Student: This site poses a mixed chemical problem. Greasy helix surface lies next to loops rich in lysine, arginine and glutamate, so a binder has to bury oily side chains and also answer charges and polar groups. The target is the Retrotransposon Copia-like N-terminal domain-containing protein from the rust fungus Cronartium quercuum f. sp. fusiforme, and the binder is a nanobody. Here are the sequences we start from.
Target: MLMEPNLLVISTLAQRQAAAVNKILSKVTIKKPLDGDSWNTWSDSMDLGLASTMYNSYIITDDLPEGEDKGLHRVVQKCLVTWLISNMNQTESNRALVYLVTYREMGEKLIDYKPALLWSRMCEYHASQSTHKQMSL
Starting nanobody: EVQLVESGGGLVQPGGSLRLSCAASGYTSSNSNEGWYRQAPGKGREFVAAIVVGGITVYADSVKGRFTISRDNSKNTVYLQMNSLRAEDTAVYYCAADGVYDIDFDYWGQGTQVTVSS

This is the structural model for those sequences.
Amino acid sequence: MLMEPNLLVISTLAQRQAAAVNKILSKVTIKKPLDGDSWNTWSDSMDLGLASTMYNSYIITDDLPEGEDKGLHRVVQKCLVTWLISNMNQTESNRALVYLVTYREMGEKLIDYKPALLWSRMCEYHASQSTHKQMSL
Amino acid sequence: EVQLVESGGGLVQPGGSLRLSCAASGYTSSNSNEGWYRQAPGKGREFVAAIVVGGITVYADSVKGRFTISRDNSKNTVYLQMNSLRAEDTAVYYCAADGVYDIDFDYWGQGTQVTVSS
Repeated sequence: MLMEPNLLVISTLAQRQAAAVNKILSKVTIKKPLDGDSWNTWSDSMDLGLASTMYNSYIITDDLPEGEDKGLHRVVQKCLVTWLISNMNQTESNRALVYLVTYREMGEKLIDYKPALLWSRMCEYHASQSTHKQMSL
Repeated sequence: EVQLVESGGGLVQPGGSLRLSCAASGYTSSNSNEGWYRQAPGKGREFVAAIVVGGITVYADSVKGRFTISRDNSKNTVYLQMNSLRAEDTAVYYCAADGVYDIDFDYWGQGTQVTVSS
């Protein structure tokens, strides 16, 4: 078998951890992806679903909890951000939220994998609906 | 080895169109977030467009309505359709990706030159 040396140095631990995390997340059933009118139903489903996992604290804070492995913590954060975005429909407001959290900064990263930051921005956007001056984001 | 190879750059007149391609190898593009950045002479790198897992597309304000990002999973390739090109779109365009399952890798192509001039 001919293998490139770079493939041999790729860590399989992070890949195995991500597979295990994604298997847990795949069991959280979301009936309807997030769209402009479904925030309350969607957020309740996410809260309930994540409460059945070990990952509900990850939408509360991005800080590394005491005693947790730093590497696994980063893997869970990436999987959770990706999973949250994959449960969104293609709407102007969802595009704006992803843009504001992930792509507006002059960073070198394609996505900033911080699920609590993403969640808090979503909560802030939707909490302002009754006083919202702009019709959509 | 993960590689991103851009193509499709060139010289074009204002108002013209180009389509950039980013062919990925050693990496499954349907499991990645992929995007385009550009760097004009004497300026910092700026975000252009991205397509994330789940299909959401995002665009910088300066290109919205003129550029379209798309993905062909059967070819492991991301495209940037650039229409109504302007002189200020002149830059080296870079394809970028990260692996959903490999959080420590950010991948960048070598860049392709786009020049818009009369």

Tutor: Both chains are numbered sequentially as shown, so the nanobody positions don't follow an antibody numbering scheme. Everything we discuss, structures and outcomes alike, comes from a structure prediction model and may not reflect real binding. In the starting model, the nanobody's CDR2 supplies V52, V53, I56 and V58 to the greasy surface around the target's I85, V98 and Y99. Its CDR3 reaches the lysines K78 and K109. Each trial changes the best design so far, which I'll call the reference.

Student: The first trial is N33L, in CDR1. What does N33 do, and how does leucine fare?

Tutor: N33L is predicted to bind worse, so the reference stays as it is. N33 rests against the target's I111 and hydrogen-bonds to its Y113. With L33 the model gives no clear placement, so there are no new contacts to read. A likely reason is that leucine's side chain cannot hydrogen-bond to Y113.

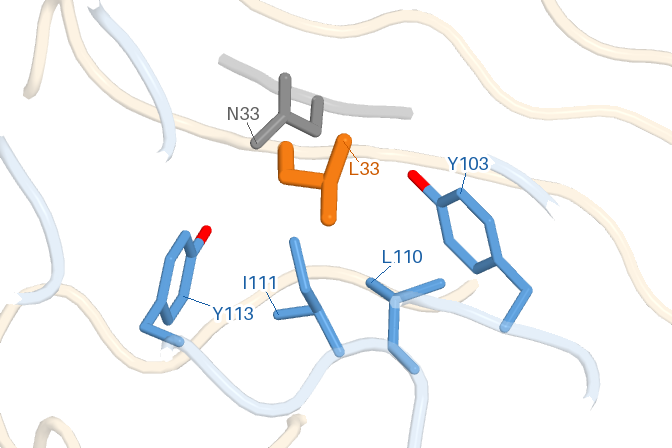
N33L in close-up, with the old side chain in gray, the new one in orange and the target's Y103, L110, I111 and Y113 in blue. The close-ups each come from a single predicted structure, whose polar contacts are dashed; the text follows the consensus of the predictions, so the two can differ.

Student: Next is D106H, late in CDR3. D106 forms a salt bridge with the target's K109. What happens with histidine there?

Tutor: The design is predicted to bind better, and D106H is carried forward. The salt bridge goes, but H106 hydrogen-bonds to the backbone of the target's G107 and K109 and lies against E108 and K109. Elsewhere, the nanobody's Y37 gains a hydrogen bond to the backbone of Y103, while D102 loses its backbone hydrogen bond to K78. Perhaps histidine suits this polar loop because it is larger than aspartate yet still able to hydrogen-bond.

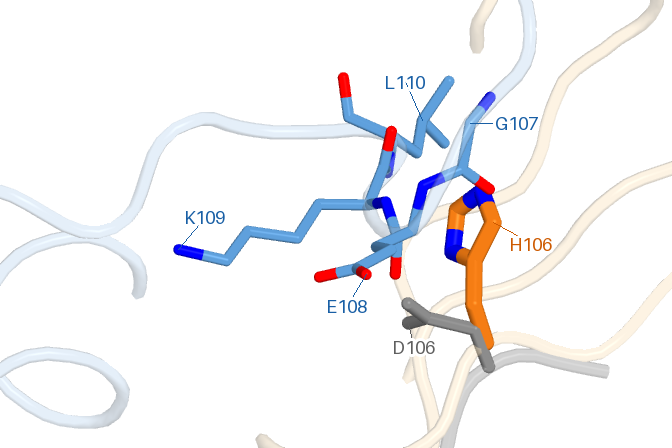
D106H in close-up, with the target's G107, E108, K109 and L110.

Student: The third trial makes two changes, N33R/G99R. One is in CDR1 and the other in CDR3. How does the pair do?

Tutor: It is predicted to bind far worse than the reference, which doesn't change. Before, N33 touches I111 and hydrogen-bonds to Y113, and the backbone of G99 hydrogen-bonds to the target's K78. Afterwards the model can't place the nanobody with any confidence. Adding positive charge near K78 may well be unfavorable, but the two arginines arrive together, so the loss can't be divided between them.

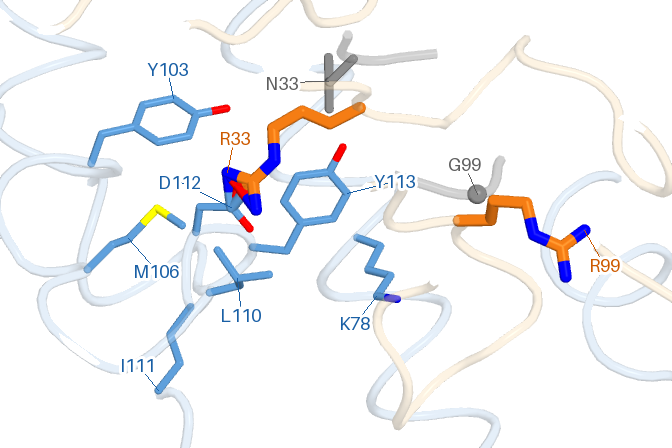
N33R/G99R in close-up, with the target's K78, Y103, M106, L110, I111, D112 and Y113.

Student: Then A96V/D98P, both in CDR3. What are those two residues doing beforehand?

Tutor: This pair is also predicted to bind far worse, and the reference is kept. A96 makes only marginal contact with the target's L110. D98 is much busier: it lies against K109, L110 and Y113, and its side chain hydrogen-bonds to Y113 and to the backbone of L110 and I111. No reliable pose remains after the changes. Proline lacks the acid group that makes those hydrogen bonds, which may matter, although A96V could contribute too.

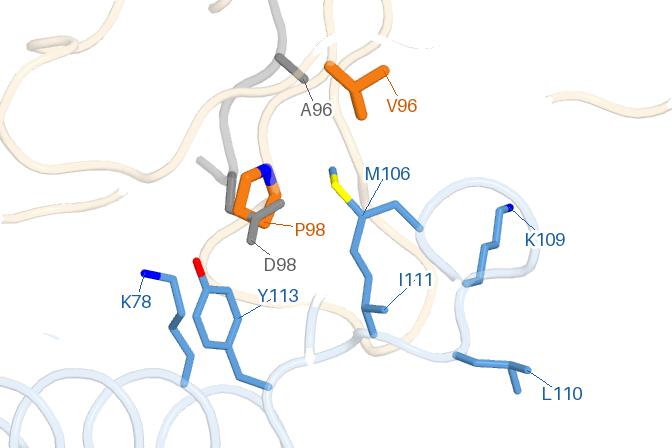
A96V/D98P in close-up, with the target's K78, M106, K109, L110, I111 and Y113.

Student: G35D puts an acid at the end of CDR1. G35 has no side chain to speak of, so does the model notice?

Tutor: It does: G35D is predicted to bind far worse, and we keep the reference. G35 only grazes the target's L110, so little direct contact is at stake. Even so, the predicted placement becomes uncertain. The probable trouble is what aspartate adds, namely bulk and negative charge close to a greasy leucine.

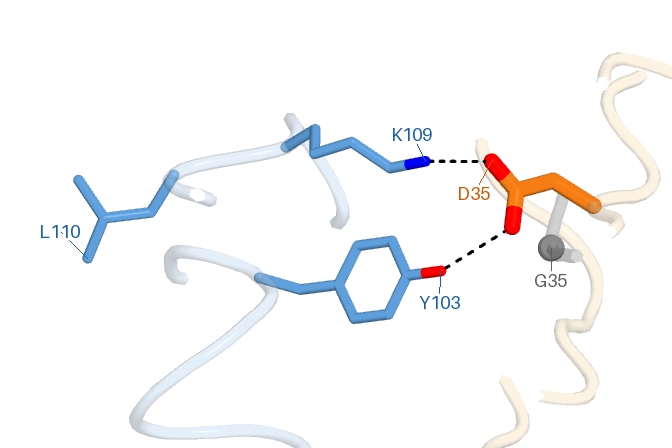
G35D in close-up, with the target's Y103, K109 and L110.

Student: Now Y101F/I103E, two more CDR3 positions. Y101 sits against the target's Q15 and A18, and I103 against K78. What comes of changing both?

Tutor: The double change is predicted to bind better, so F101 and E103 both join D106H in the reference. F101 now lies against A18, K78 and C79, while E103 has only slight contact with K109. The whole pose shifts: V52 reaches L110 and the backbone of G99 hydrogen-bonds to K109, but Y37 gives up its contacts with Y103, E105 and L110. An acid near two lysines is plausible chemistry, as is a purely greasy ring near A18. The trial doesn't show which change helps, or whether both do.

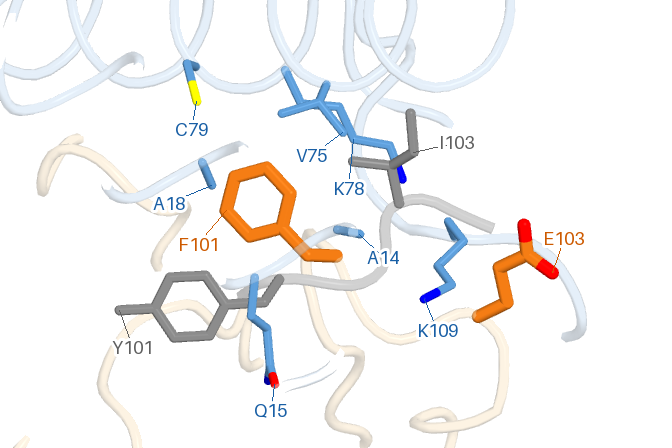
Y101F/I103E in close-up, with the target's A14, Q15, A18, V75, K78, C79 and K109.

Student: I56L/V100L swaps one greasy residue for another at two places, in CDR2 and CDR3. Does such a mild pair matter?

Tutor: Yes, it is predicted to bind worse, and the reference stands. I56 fits among the target's I85, M88, Q90, R95 and V98; L56 loses M88 and picks up N94. Position 100 keeps the same contacts, a backbone hydrogen bond to K78 and packing against K78 and Y113. Elsewhere E103 gains a salt bridge with R74, while V58 loses Y99. These contacts don't clearly explain the drop, and the two leucines aren't tested apart.

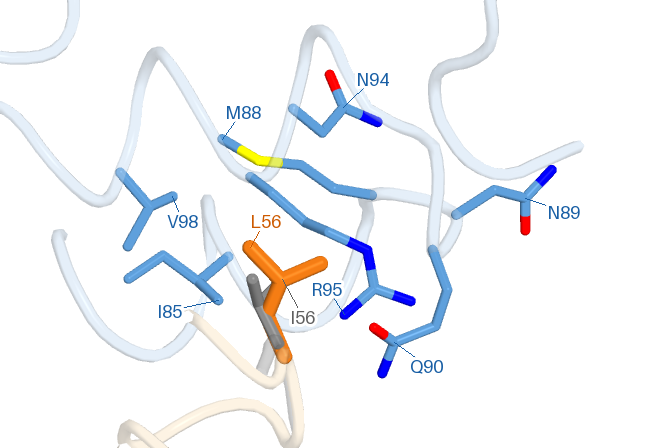
I56L in close-up, with the target's I85, M88, N89, Q90, N94, R95 and V98.

Student: The next trial is I56E/F101L. It puts an acid at position 56 and a smaller greasy residue at 101. How does it compare?

Tutor: It is predicted to bind far worse, with no change to the reference. The model loses its clear view of how the nanobody sits, so the earlier contacts of I56, and those of F101 with A18, K78 and C79, can't be traced. Glutamate's charge is a poor match for a patch containing I85, M88 and V98, even with R95 nearby. That is only a partial reading, since F101L changes at the same time.

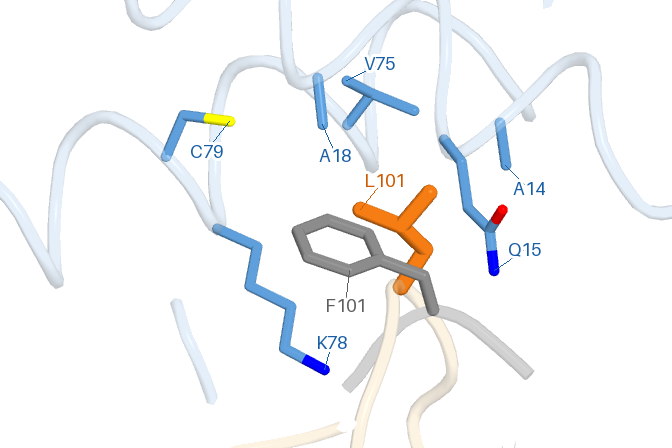
F101L in close-up, with the target's A14, Q15, A18, V75, K78 and C79.

Student: Back to CDR1 with N33T. Threonine is small and can still hydrogen-bond. Is that enough?

Tutor: Not according to the model: N33T is predicted to bind worse, and N33 stays. T33 does keep the hydrogen bond to the target's Y113 and the contact with L110, and it adds I111. But the pose shifts, and A50 and V52 lose L110 while T57 loses its hydrogen bond to R95. Y37 and F47 gain some contacts in exchange. The local contacts therefore don't account for the result; the cost may lie in the shift.

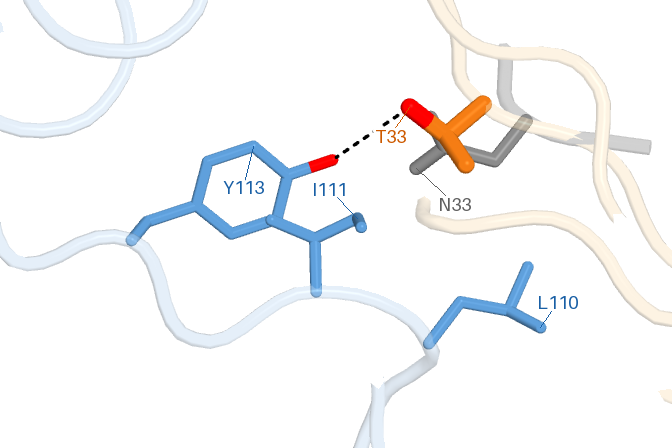
N33T in close-up, with the target's L110, I111 and Y113.

Student: D98Y comes next, this time with nothing else changed. What does tyrosine do in that spot?

Tutor: D98Y is predicted to bind far worse, so D98 remains in the reference. There D98 lies against the target's K109 and hydrogen-bonds through its side chain to the backbone of L110. With Y98 the pose is no longer dependable. Tyrosine brings size but no negative charge to set beside K109, which probably counts against it.

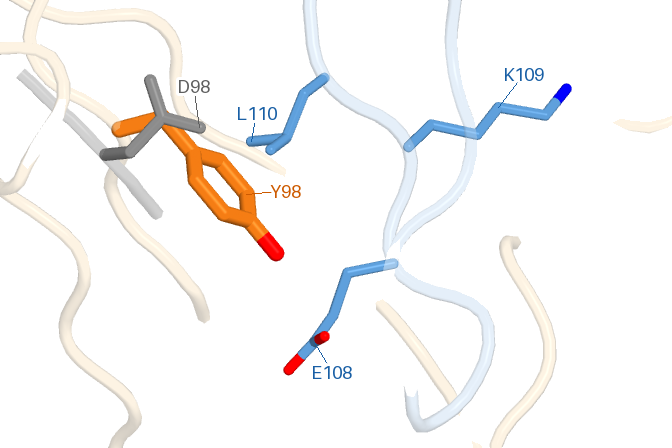
D98Y in close-up, with the target's E108, K109 and L110.

Student: T57K, in CDR2, places a lysine near the target's Q90 and R95. Where does that leave the design?

Tutor: About level: T57K is predicted to bind much as the reference does, and it isn't carried forward. The side chain of T57 hydrogen-bonds to Q90 and R95, and those bonds go. The backbone at position 57 keeps its hydrogen bond to Q90 and gains one to R95. That exchange may be why the change roughly breaks even.

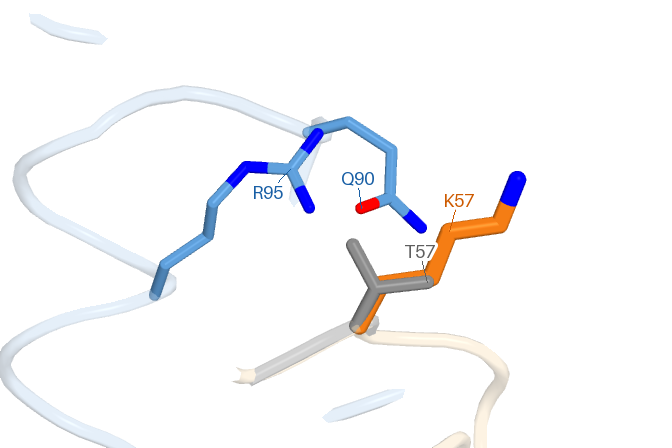
T57K in close-up, with the target's Q90 and R95.

Student: V58I adds a little greasy bulk in CDR2, where V58 touches the target's V98 and Y99. Does it make a difference?

Tutor: It is predicted to bind better, and I58 enters the reference. I58 keeps V98 and Y99 and also reaches T102. Nearby, V53 gains Y113 while V52 loses I85. Isoleucine's larger greasy surface is a reasonable explanation for the gain.

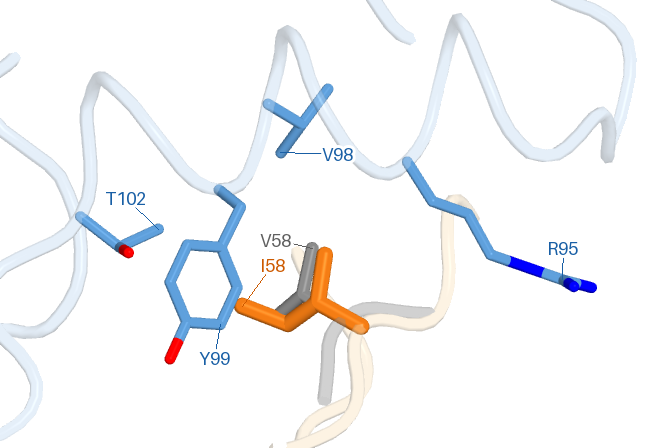
V58I in close-up, with the target's R95, V98, Y99 and T102.

Student: N33G strips the side chain from position 33 altogether. What does the model make of it?

Tutor: N33G is predicted to bind far worse, and the reference is unchanged. N33's contact with the target's L110 and its hydrogen bond to Y113 both depend on a side chain that glycine lacks. The model offers no trustworthy pose in their place.

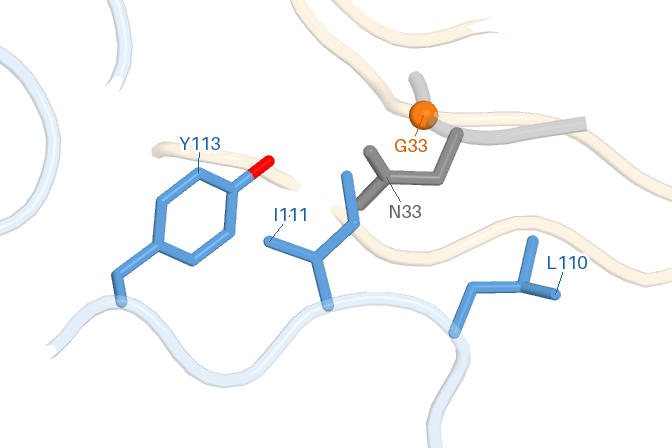
N33G in close-up, with the target's L110, I111 and Y113.

Student: G54Y does the opposite in CDR2, putting a large aromatic where there was only a glycine. Does Y54 find something to touch?

Tutor: It does, yet the design is predicted to bind far worse, and G54 is retained. G54 has only faint contact with the target's T82, I85 and S86, whereas Y54 rests against T82 and S86. The pose shifts, however: Y37 loses M106, F47 loses R104 and V52 loses V98, though Y37 picks up Y103 and L110. Tyrosine's bulk may force that rearrangement.

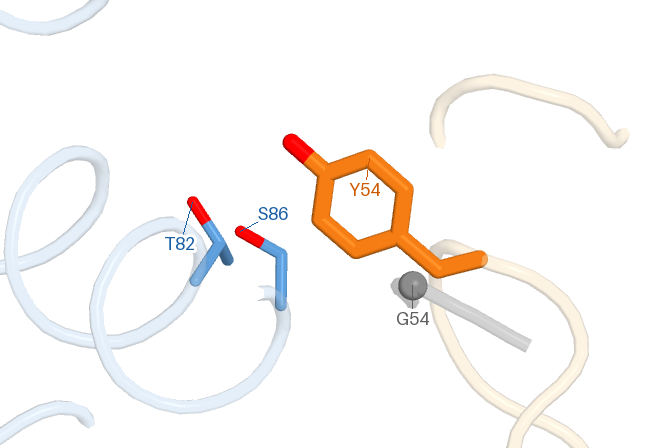
G54Y in close-up, the old binder laid onto the new pose, with the target's T82 and S86.

Student: And D98G, which leaves position 98 without a side chain?

Tutor: D98G is predicted to bind far worse, so the reference keeps D98. Glycine can supply neither the acid beside the target's K109 nor the side-chain hydrogen bond to the backbone of L110. Again, the nanobody's position can't be predicted with confidence.

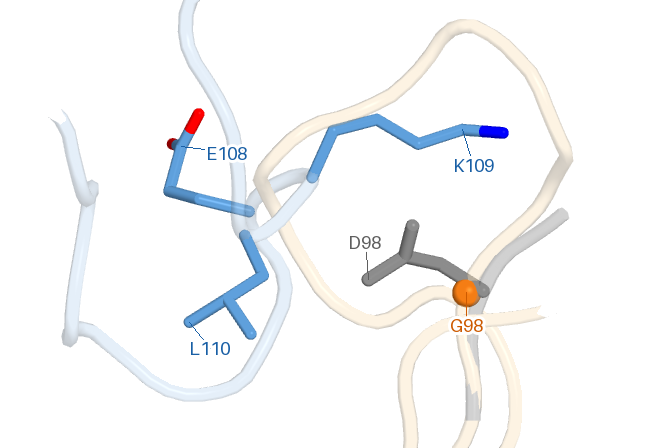
D98G in close-up, the variant laid onto the earlier design's pose, with the target's E108, K109 and L110.

Student: So which design comes out best overall?

Tutor: The one from the V58I trial. It carries V58I, Y101F, I103E and D106H, and it is predicted to bind far better than the starting nanobody. In its model, E103 forms a salt bridge with the target's K78.
Best design: EVQLVESGGGLVQPGGSLRLSCAASGYTSSNSNEGWYRQAPGKGREFVAAIVVGGITIYADSVKGRFTISRDNSKNTVYLQMNSLRAEDTAVYYCAADGVFDEDFHYWGQGTQVTVSS

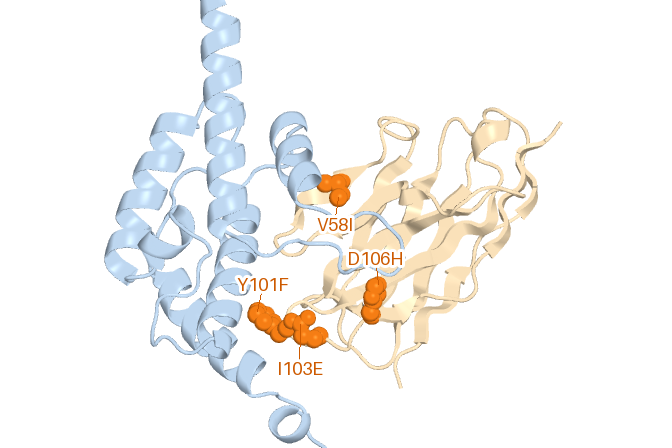
The whole final complex, with the target in pale blue, the binder in pale orange and the side chains that differ from the start as orange spheres.

Student: What does this target want from a binder, then?

Tutor: The predictions favor greasy, well-fitted side chains in CDR2. Isoleucine at 58 is supported on its own, against V98, Y99 and T102. Isoleucine at 56 also looks worth keeping among I85, M88 and V98, though both alternatives there were tried alongside other changes. Position 57 seems tolerant, since lysine does about as well as threonine.

In CDR1, they favor asparagine at 33. Leucine, threonine and glycine each fall short alone, and threonine shows that keeping the hydrogen bond to Y113 isn't sufficient.

In CDR3, they favor an acid at 98, beside K109 and the backbone of L110; tyrosine and glycine each fail alone in the model, and proline fails alongside A96V. Histidine at 106 suits the G107 to K109 loop. Phenylalanine at 101 and glutamate at 103 are favored as a pair, near A18 and the lysines, with their separate shares unknown.

As for what to avoid, the predictions speak against aspartate at 35 and tyrosine at 54, where glycine is preferred. They also advise caution about arginine at 33 and 99, tested only together, and about glutamate at 56.